The target is a helix-turn-helix transcriptional regulator from Archaea, possibly a single domain of the full protein. The site is mostly helical and mixes hydrophobic side chains with charged and polar ones.

Target sequence: MFDLNTIIEKISFLDKIVGKWYLLILLTIVINDSMGFYRLKKEMKVITSAVLSKKLKILEETKLIGKKILIENPRRVEYFITEEGKKFVSSVEDIFKLNLPSKGY

Starting nanobody (VHH): QVQLVESGGALVQPGGSLRLSCAASGFTLSSGVVRWYRQAPGKEREWVAGMLPALDLTSYEDSVKGRFTISRDDARNTVYLQMNSLKPEDTAVYYCNVLGRVDYWGQGTQVTVSS

Computed backbone of the complex, before any changes:
Amino acid sequence: MFDLNTIIEKISFLDKIVGKWYLLILLTIVINDSMGFYRLKKEMKVITSAVLSKKLKILEETKLIGKKILIENPRRVEYFITEEGKKFVSSVEDIFKLNLPSKGY
Amino acid sequence: QVQLVESGGALVQPGGSLRLSCAASGFTLSSGVVRWYRQAPGKEREWVAGMLPALDLTSYEDSVKGRFTISRDDARNTVYLQMNSLKPEDTAVYYCNVLGRVDYWGQGTQVTVSS
Repeated sequence: MFDLNTIIEKISFLDKIVGKWYLLILLTIVINDSMGFYRLKKEMKVITSAVLSKKLKILEETKLIGKKILIENPRRVEYFITEEGKKFVSSVEDIFKLNLPSKGY
Repeated sequence: QVQLVESGGALVQPGGSLRLSCAASGFTLSSGVVRWYRQAPGKEREWVAGMLPALDLTSYEDSVKGRFTISRDDARNTVYLQMNSLKPEDTAVYYCNVLGRVDYWGQGTQVTVSS
């Protein structure tokens, strides 16, 4: 059972990362094994590089995704889902099972 | 307990087609992330395709795009990998993976593309 202060803190965290782009980025990474920036931008289609870079930084800071360095020179990185990210995705899937409006927002 | 059973692997000639199946029990596939992997002899296991059924979201490794299609049959609780225009490079053991609260793996099914 959560107390009210804990609920408020969790709502504040969700408010930070529940936006369209954060969830789409997270879900796109999770259906692949891992992804580099270019591949992820291509899969997201309409997102700009600046917006994608900012969203990835926030997702990394929340510990829902990790970053691994493939090559240092030139530097190439891939993003992967963390154990906390897996738990978060599972919870999002449970939310999608609720009888909620699915379109038009 | 979640169980995943892959089937449909066979020996086929180059240019041929196969349909792999991943049947699940103890878990509803439409509630998870389903992925296909393959492992060729002497190589690391590699991701091939993935699907999030709840959003009809799919993604494919570049080398299989246009040739492989992932699909589902919710009534049979089964995910399929339709493989067309098969090449010798596609020879591998193919694994079904389901990401829920924990990862579940099947035992694999052998696909061999050879003359």

Numbering runs sequentially along each chain, without an antibody scheme. All structures here are predicted, and every outcome is computed from them rather than measured. Each variant is built on and compared with the best design so far, called the incumbent.

## Positions 35 and 50

What does R35M+G50W do to the starting design? It is predicted to impair binding. The binder's R35, in CDR1, hydrogen-bonds to the backbone of target V30 and lies against target I31, which G50 in CDR2 just grazes. Methionine cannot donate that bond, and tryptophan may crowd I31. The variant has no reliable placement, and either edit could be responsible.

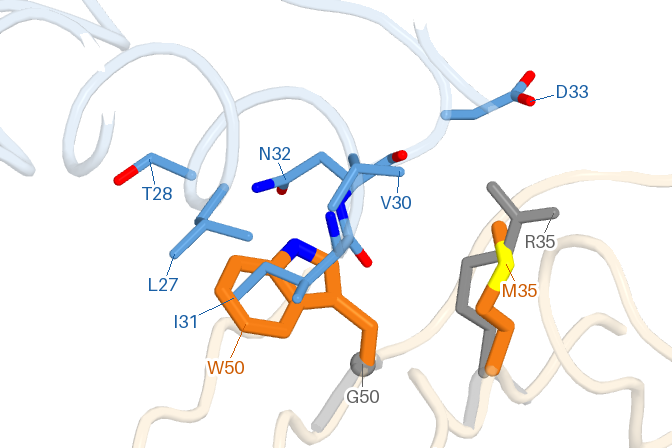
R35M+G50W laid onto the incumbent's pose near target V30, I31 and D33, with old side chains gray, new ones orange and target residues blue. Here and below, any dashes link polar atoms that lie close in one sampled model; the description keeps to bonds found in a majority of the models.

## Positions 31 and 103

How does S31G+D103E fare? The prediction hardly moves. Serine or glycine, CDR1 position 31 only brushes target E93 and K97, while E103 in CDR3 keeps the salt bridge to target K86. Binder R101 gains a backbone hydrogen bond to target S90, and binder K65 nears the like-charged target K42, with no net benefit.

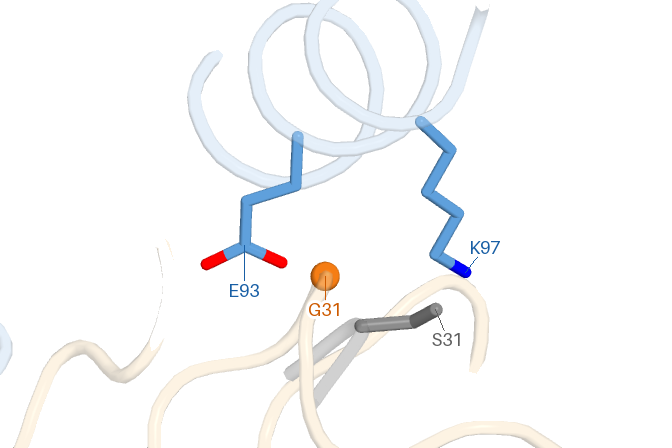
S31G beside target E93 and K97.

## Positions 32 and 35

What happens with G32Y+R35F in CDR1? The modelled interaction gets weaker. Phenylalanine cannot make arginine's hydrogen bond to target V30, and tyrosine adds bulk where glycine skimmed target E93. Both are plausible costs, but the complex is too uncertain to show new contacts.

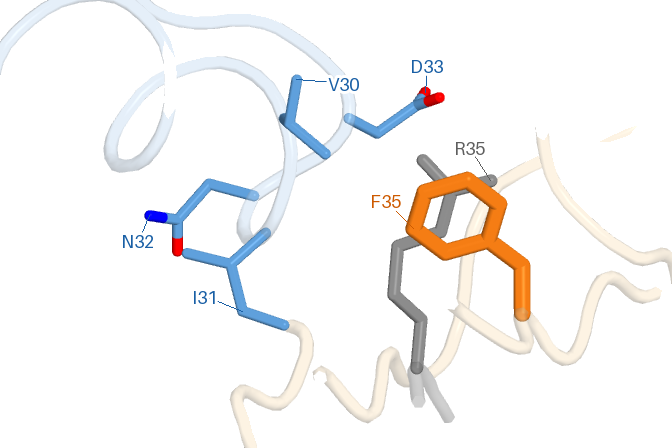
R35F near target V30, I31, N32 and D33.

## Positions 50 and 52

What about G50N+L52F in CDR2? This pair comes out behind in the prediction. Binder L52 nestles among target L27, I31 and E93, with G50 also near I31. Enlarging both may overfill the space, though no dependable pose emerges to confirm it.

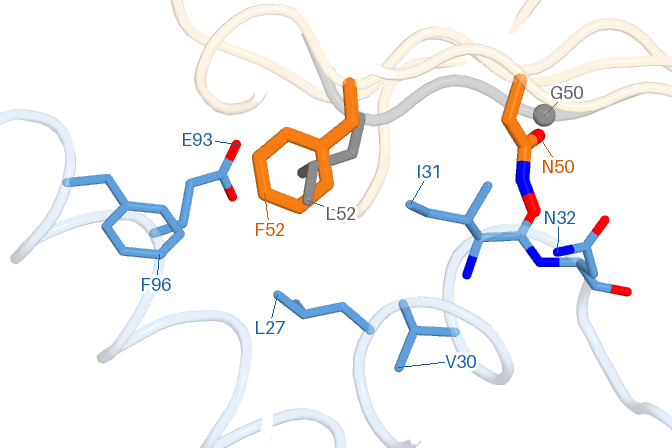
G50N+L52F near target L27, I31, E93 and F96.

## Position 103

What does D103E do alone? Predicted binding is about the same. The salt bridge to target K86 fades to a faint contact, suggesting that the interface does not depend heavily on it.

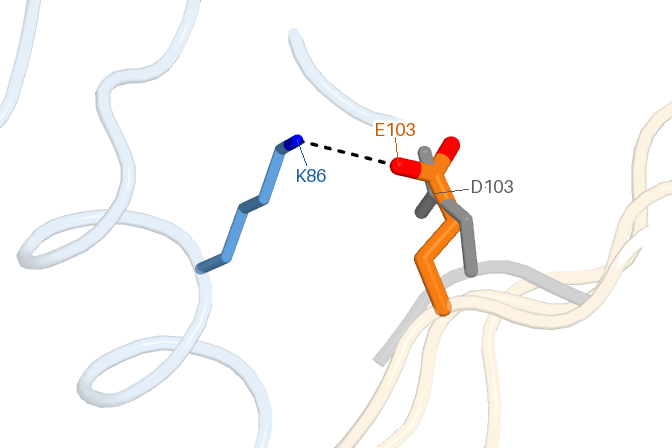
D103E beside target K86.

## Positions 31 and 32

Does S31A+G32V change the picture? It comes out level with the incumbent. Binder A31 rests against target K97, while V32 stays at the fringe of target E93. Binder L99 picks up target V30 as binder L57 loses target I31, so gains and losses may cancel.

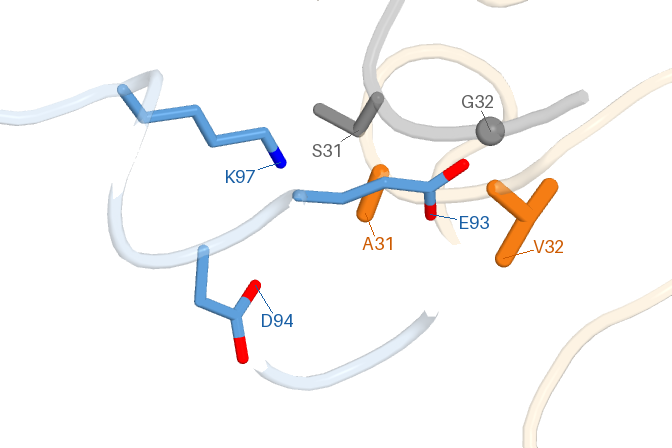
S31A+G32V near target E93, D94 and K97.

## Positions 35 and 55

What follows from R35G+L55D? It is expected to hurt, and the binder no longer has a trustworthy placement. Glycine removes the side chain that reaches target V30 and I31. In CDR2, aspartate puts a charge where leucine lay against target F96, a poor match for an aromatic face. The two effects cannot be separated.

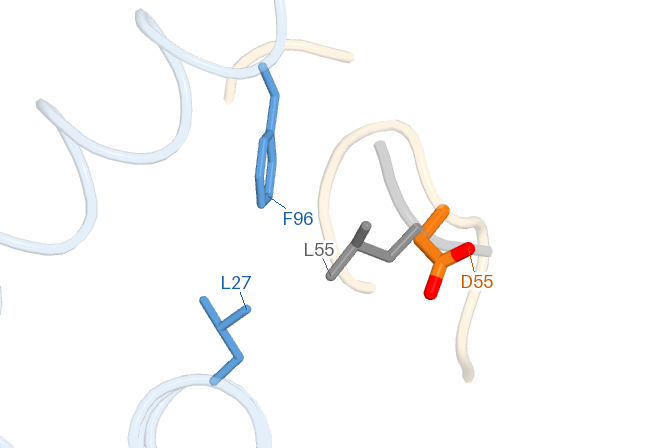
L55D laid onto the incumbent's pose near target L27 and F96.

## Positions 54 and 99

How does A54V+L99I compare? The modelled interaction gets stronger. In CDR2, alanine scarcely reached target F96, whereas valine sits against it. In CDR3, isoleucine preserves leucine's contact with target K86. Fuller cover of F96 is a possible explanation, but the edits arrive together, and both pass into the new incumbent.

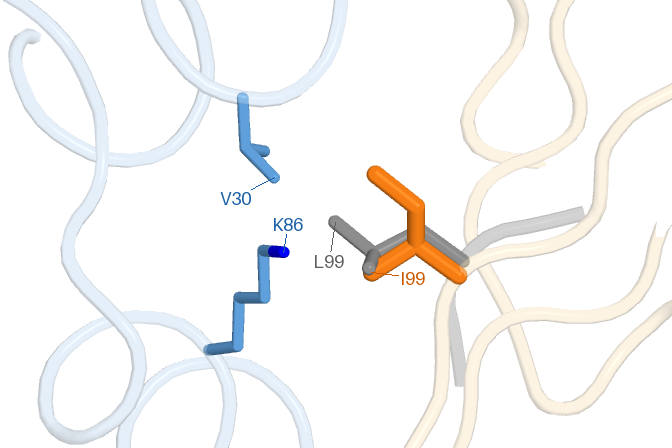
L99I beside target V30 and K86.

## Position 54

What if V54S follows? Predicted binding is essentially unchanged, so valine stays. Serine still contacts target F96 and hydrogen-bonds to target E93 through both side chain and backbone. Meanwhile, binder V33 loses target I31, and binder R35 approaches the like-charged target K86. Position 54 evidently need not be hydrophobic, perhaps because the polar contacts compensate.

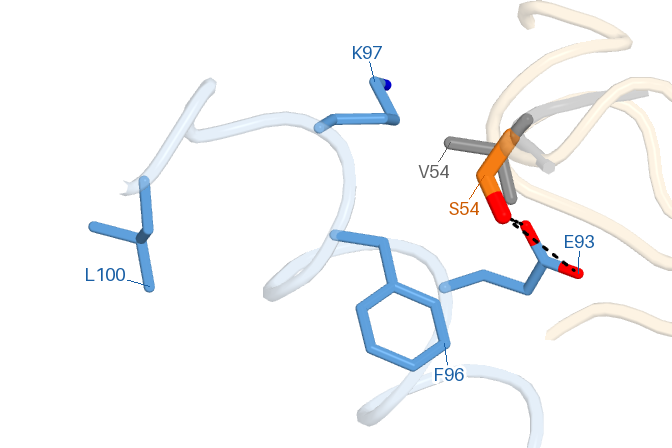
V54S near target E93, F96 and K97.

## Positions 101 and 103

What is the effect of R101T+D103E in CDR3? It is expected neither to help nor to hurt. Arginine brushed target S90 and S91, and threonine touches target K87 and S90 just as lightly. Binder E103 keeps the salt bridge to target K86 but lies near target E83, another acid.

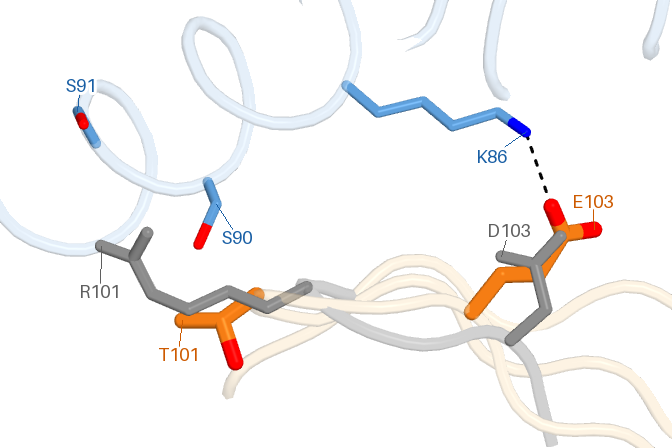
R101T+D103E near target K86, S90 and S91.

## Position 31

How does S31Q fare? The prediction is a near tie. In this incumbent, binder S31 hydrogen-bonds to target K97. Glutamine leans against that lysine instead, apparently an even trade.

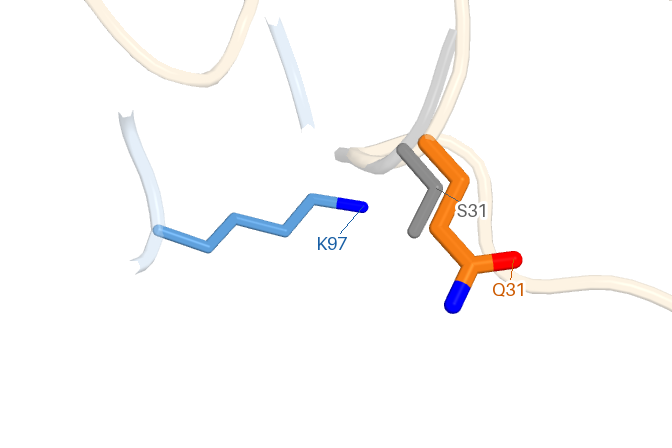
S31Q beside target K97.

## Position 59

What does S59R do in CDR2? The modelled interaction holds steady. Serine's hydrogen bond to target N32 gives way to contact with target I31 and a salt bridge to target E43, and binder R101 gains a hydrogen bond to target S91. Exposed charges compete with water, which may be why the bridge brings no advantage.

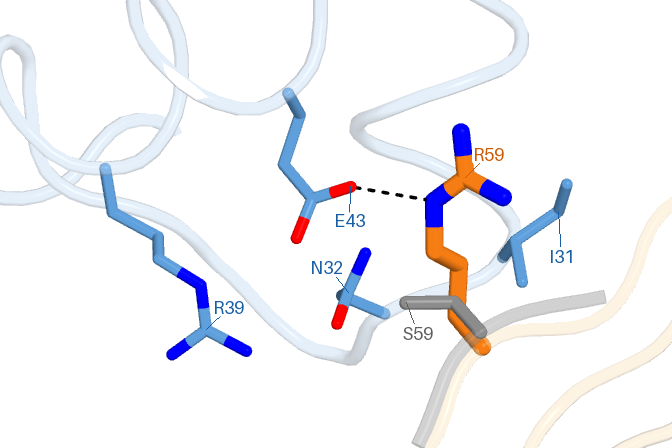
S59R among target I31, N32, R39 and E43.

## Positions 31 and 56

What comes of S31T+D56S? Little changes in the prediction. Threonine replaces the hydrogen bond to target K97 with simple packing, and CDR2 position 56 makes no lasting target contact with either side chain.

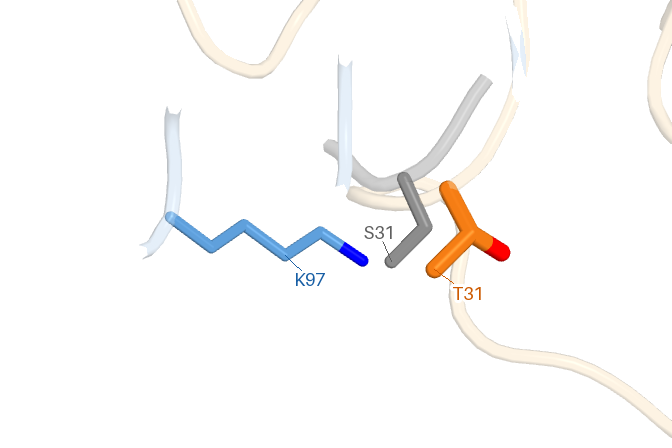
S31T beside target K97.

## Position 101

Does R101K matter? It is predicted to leave binding much as it is. Lysine keeps the charge and, like arginine, only skims the target, here at K87, S90 and D94.

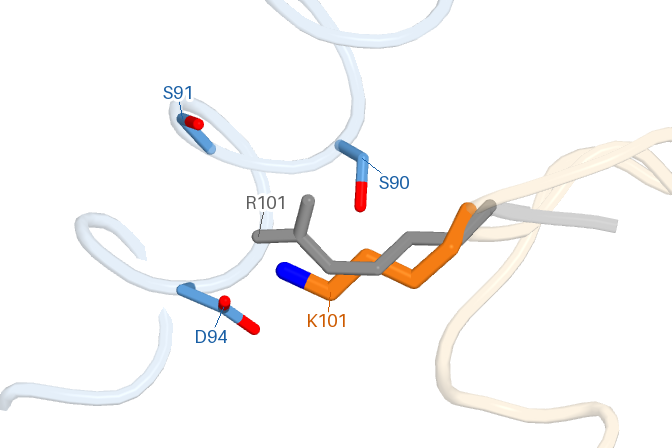
R101K near target S90, S91 and D94.

## Positions 57 and 59

What about L57D+S59D in CDR2? The pair comes out behind in the prediction, without a credible pose. Binder L57 lay against target I31, and S59 hydrogen-bonded to target N32. Burying an acid beside I31 would be costly, and D59 might repel target E43, but neither idea is tested alone.

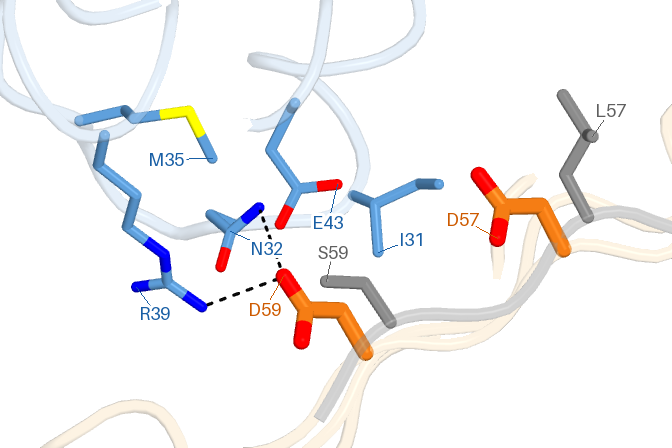
L57D+S59D near target I31, N32, R39 and E43.

## Position 101 again

What happens with R101G? It is predicted to improve binding and joins the incumbent. Arginine's glancing contacts give way to a backbone hydrogen bond with target S90. Binder D103 now also presses against target K86, although binder R35 nears that positive charge.

Since threonine and lysine made no difference, glycine's flexibility or lack of a side chain may let CDR3 settle better. The hydrogen bond is unlikely to be the whole reason, because it also appeared with S31G+D103E to no advantage.

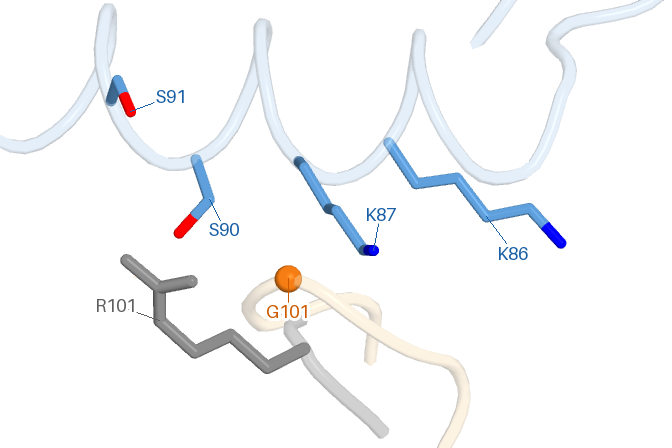
R101G near target K86, K87, S90 and S91.

## Positions 33 and 35

How does V33T+R35D compare in CDR1? The modelled interaction gets much weaker, and the placement becomes unreliable. In this incumbent, R35 forms a salt bridge with target D33 as well as its hydrogen bond to target V30, so aspartate would turn attraction into repulsion. Threonine also brings a hydroxyl to where binder V33 meets the hydrophobic target V30 and I31. Both may contribute.

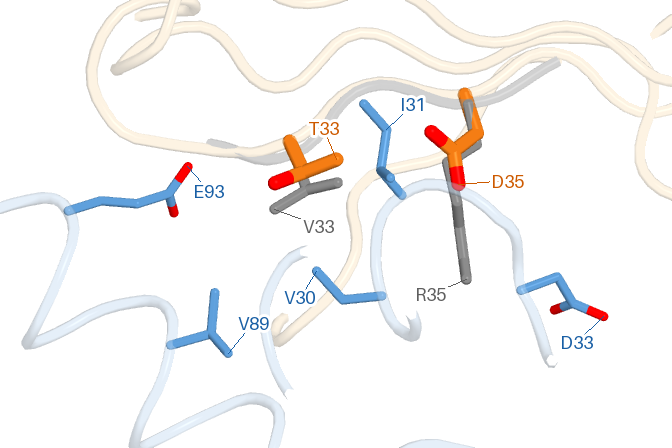
V33T+R35D laid onto the incumbent's pose near target V30, I31, D33 and E93.

## Positions 57 and 100

What does L57M+G100K do? It is expected to help, and both edits are kept. In CDR2, leucine by now only grazes target I31, whereas the longer methionine lies against both L27 and I31. In CDR3, lysine forms a salt bridge to target D94 where glycine just brushed S90. Binder V33 also gains a backbone hydrogen bond to target E93. Each edit suits its surroundings, but their shares of the gain are unknown.

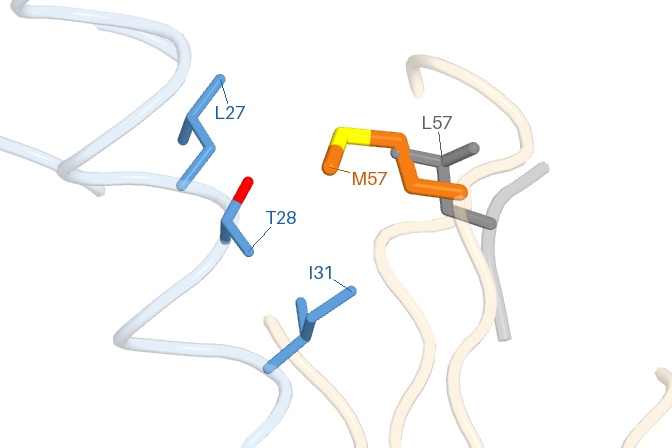
L57M beside target L27, T28 and I31.

## Position 35

What does R35Y do by itself? It is predicted to impair binding severely. Tyrosine still hydrogen-bonds to the backbone of target V30 and contacts V30 and I31, but the salt bridge to target D33 disappears. Binder V33 loses its contact with target I31 and its hydrogen bond to E93, and framework W47 loses its hydrogen bond to the I31 backbone.

This isolates position 35 and shows that keeping the V30 bond is not enough. Arginine's charge and slender, flexible shape probably both help its neighbors stay seated.

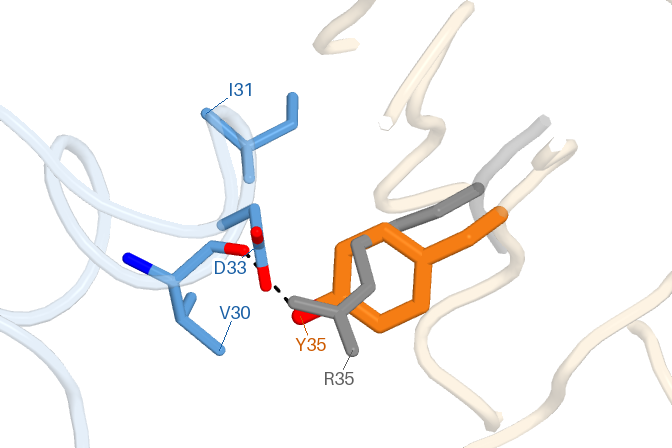
R35Y beside target V30, I31 and D33.

## What the target wants

The best design overall carries A54V+L57M+L99I+G100K+R101G. It comes out far ahead of the start in the prediction, with a confidently modelled interface.

Final sequence: QVQLVESGGALVQPGGSLRLSCAASGFTLSSGVVRWYRQAPGKEREWVAGMLPVLDMTSYEDSVKGRFTISRDDARNTVYLQMNSLKPEDTAVYYCNVIKGVDYWGQGTQVTVSS

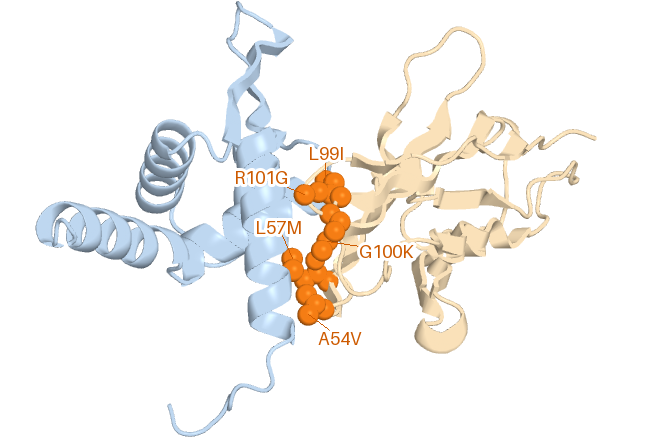
The whole final complex, with the target pale blue, the binder pale orange and side chains that differ from the start as orange spheres.

Above all, the predictions favor arginine at binder position 35, facing target V30, I31 and D33. Every variant that replaces it falls behind. Around it, binder V33 covers target V30 and I31, while framework Y37, W47 and Y60 hydrogen-bond to target D33, I31 and R39, respectively. Those framework residues are never varied, so their importance is inferred from contacts alone.

In CDR2, the predictions favor hydrophobic side chains of moderate size: L52 and M57 against target L27, M57 against I31, and L55 against F96. Position 54 accepts valine or serine, and position 59 serine or arginine. In CDR3, the favored combination is I99 against target K86, K100 paired with D94, and glycine at 101 beside S90, of which only the glycine is shown to help alone. Either acid serves at binder position 103, and position 31 tolerates several side chains.

The predictions argue against acids at binder positions 55 and 57, beside the target's hydrophobic patch, and against added bulk at 50 and 52, though these warnings all come from paired edits. They also give little reason to chase extra polar contacts for their own sake, since several appear without any gain in predicted binding.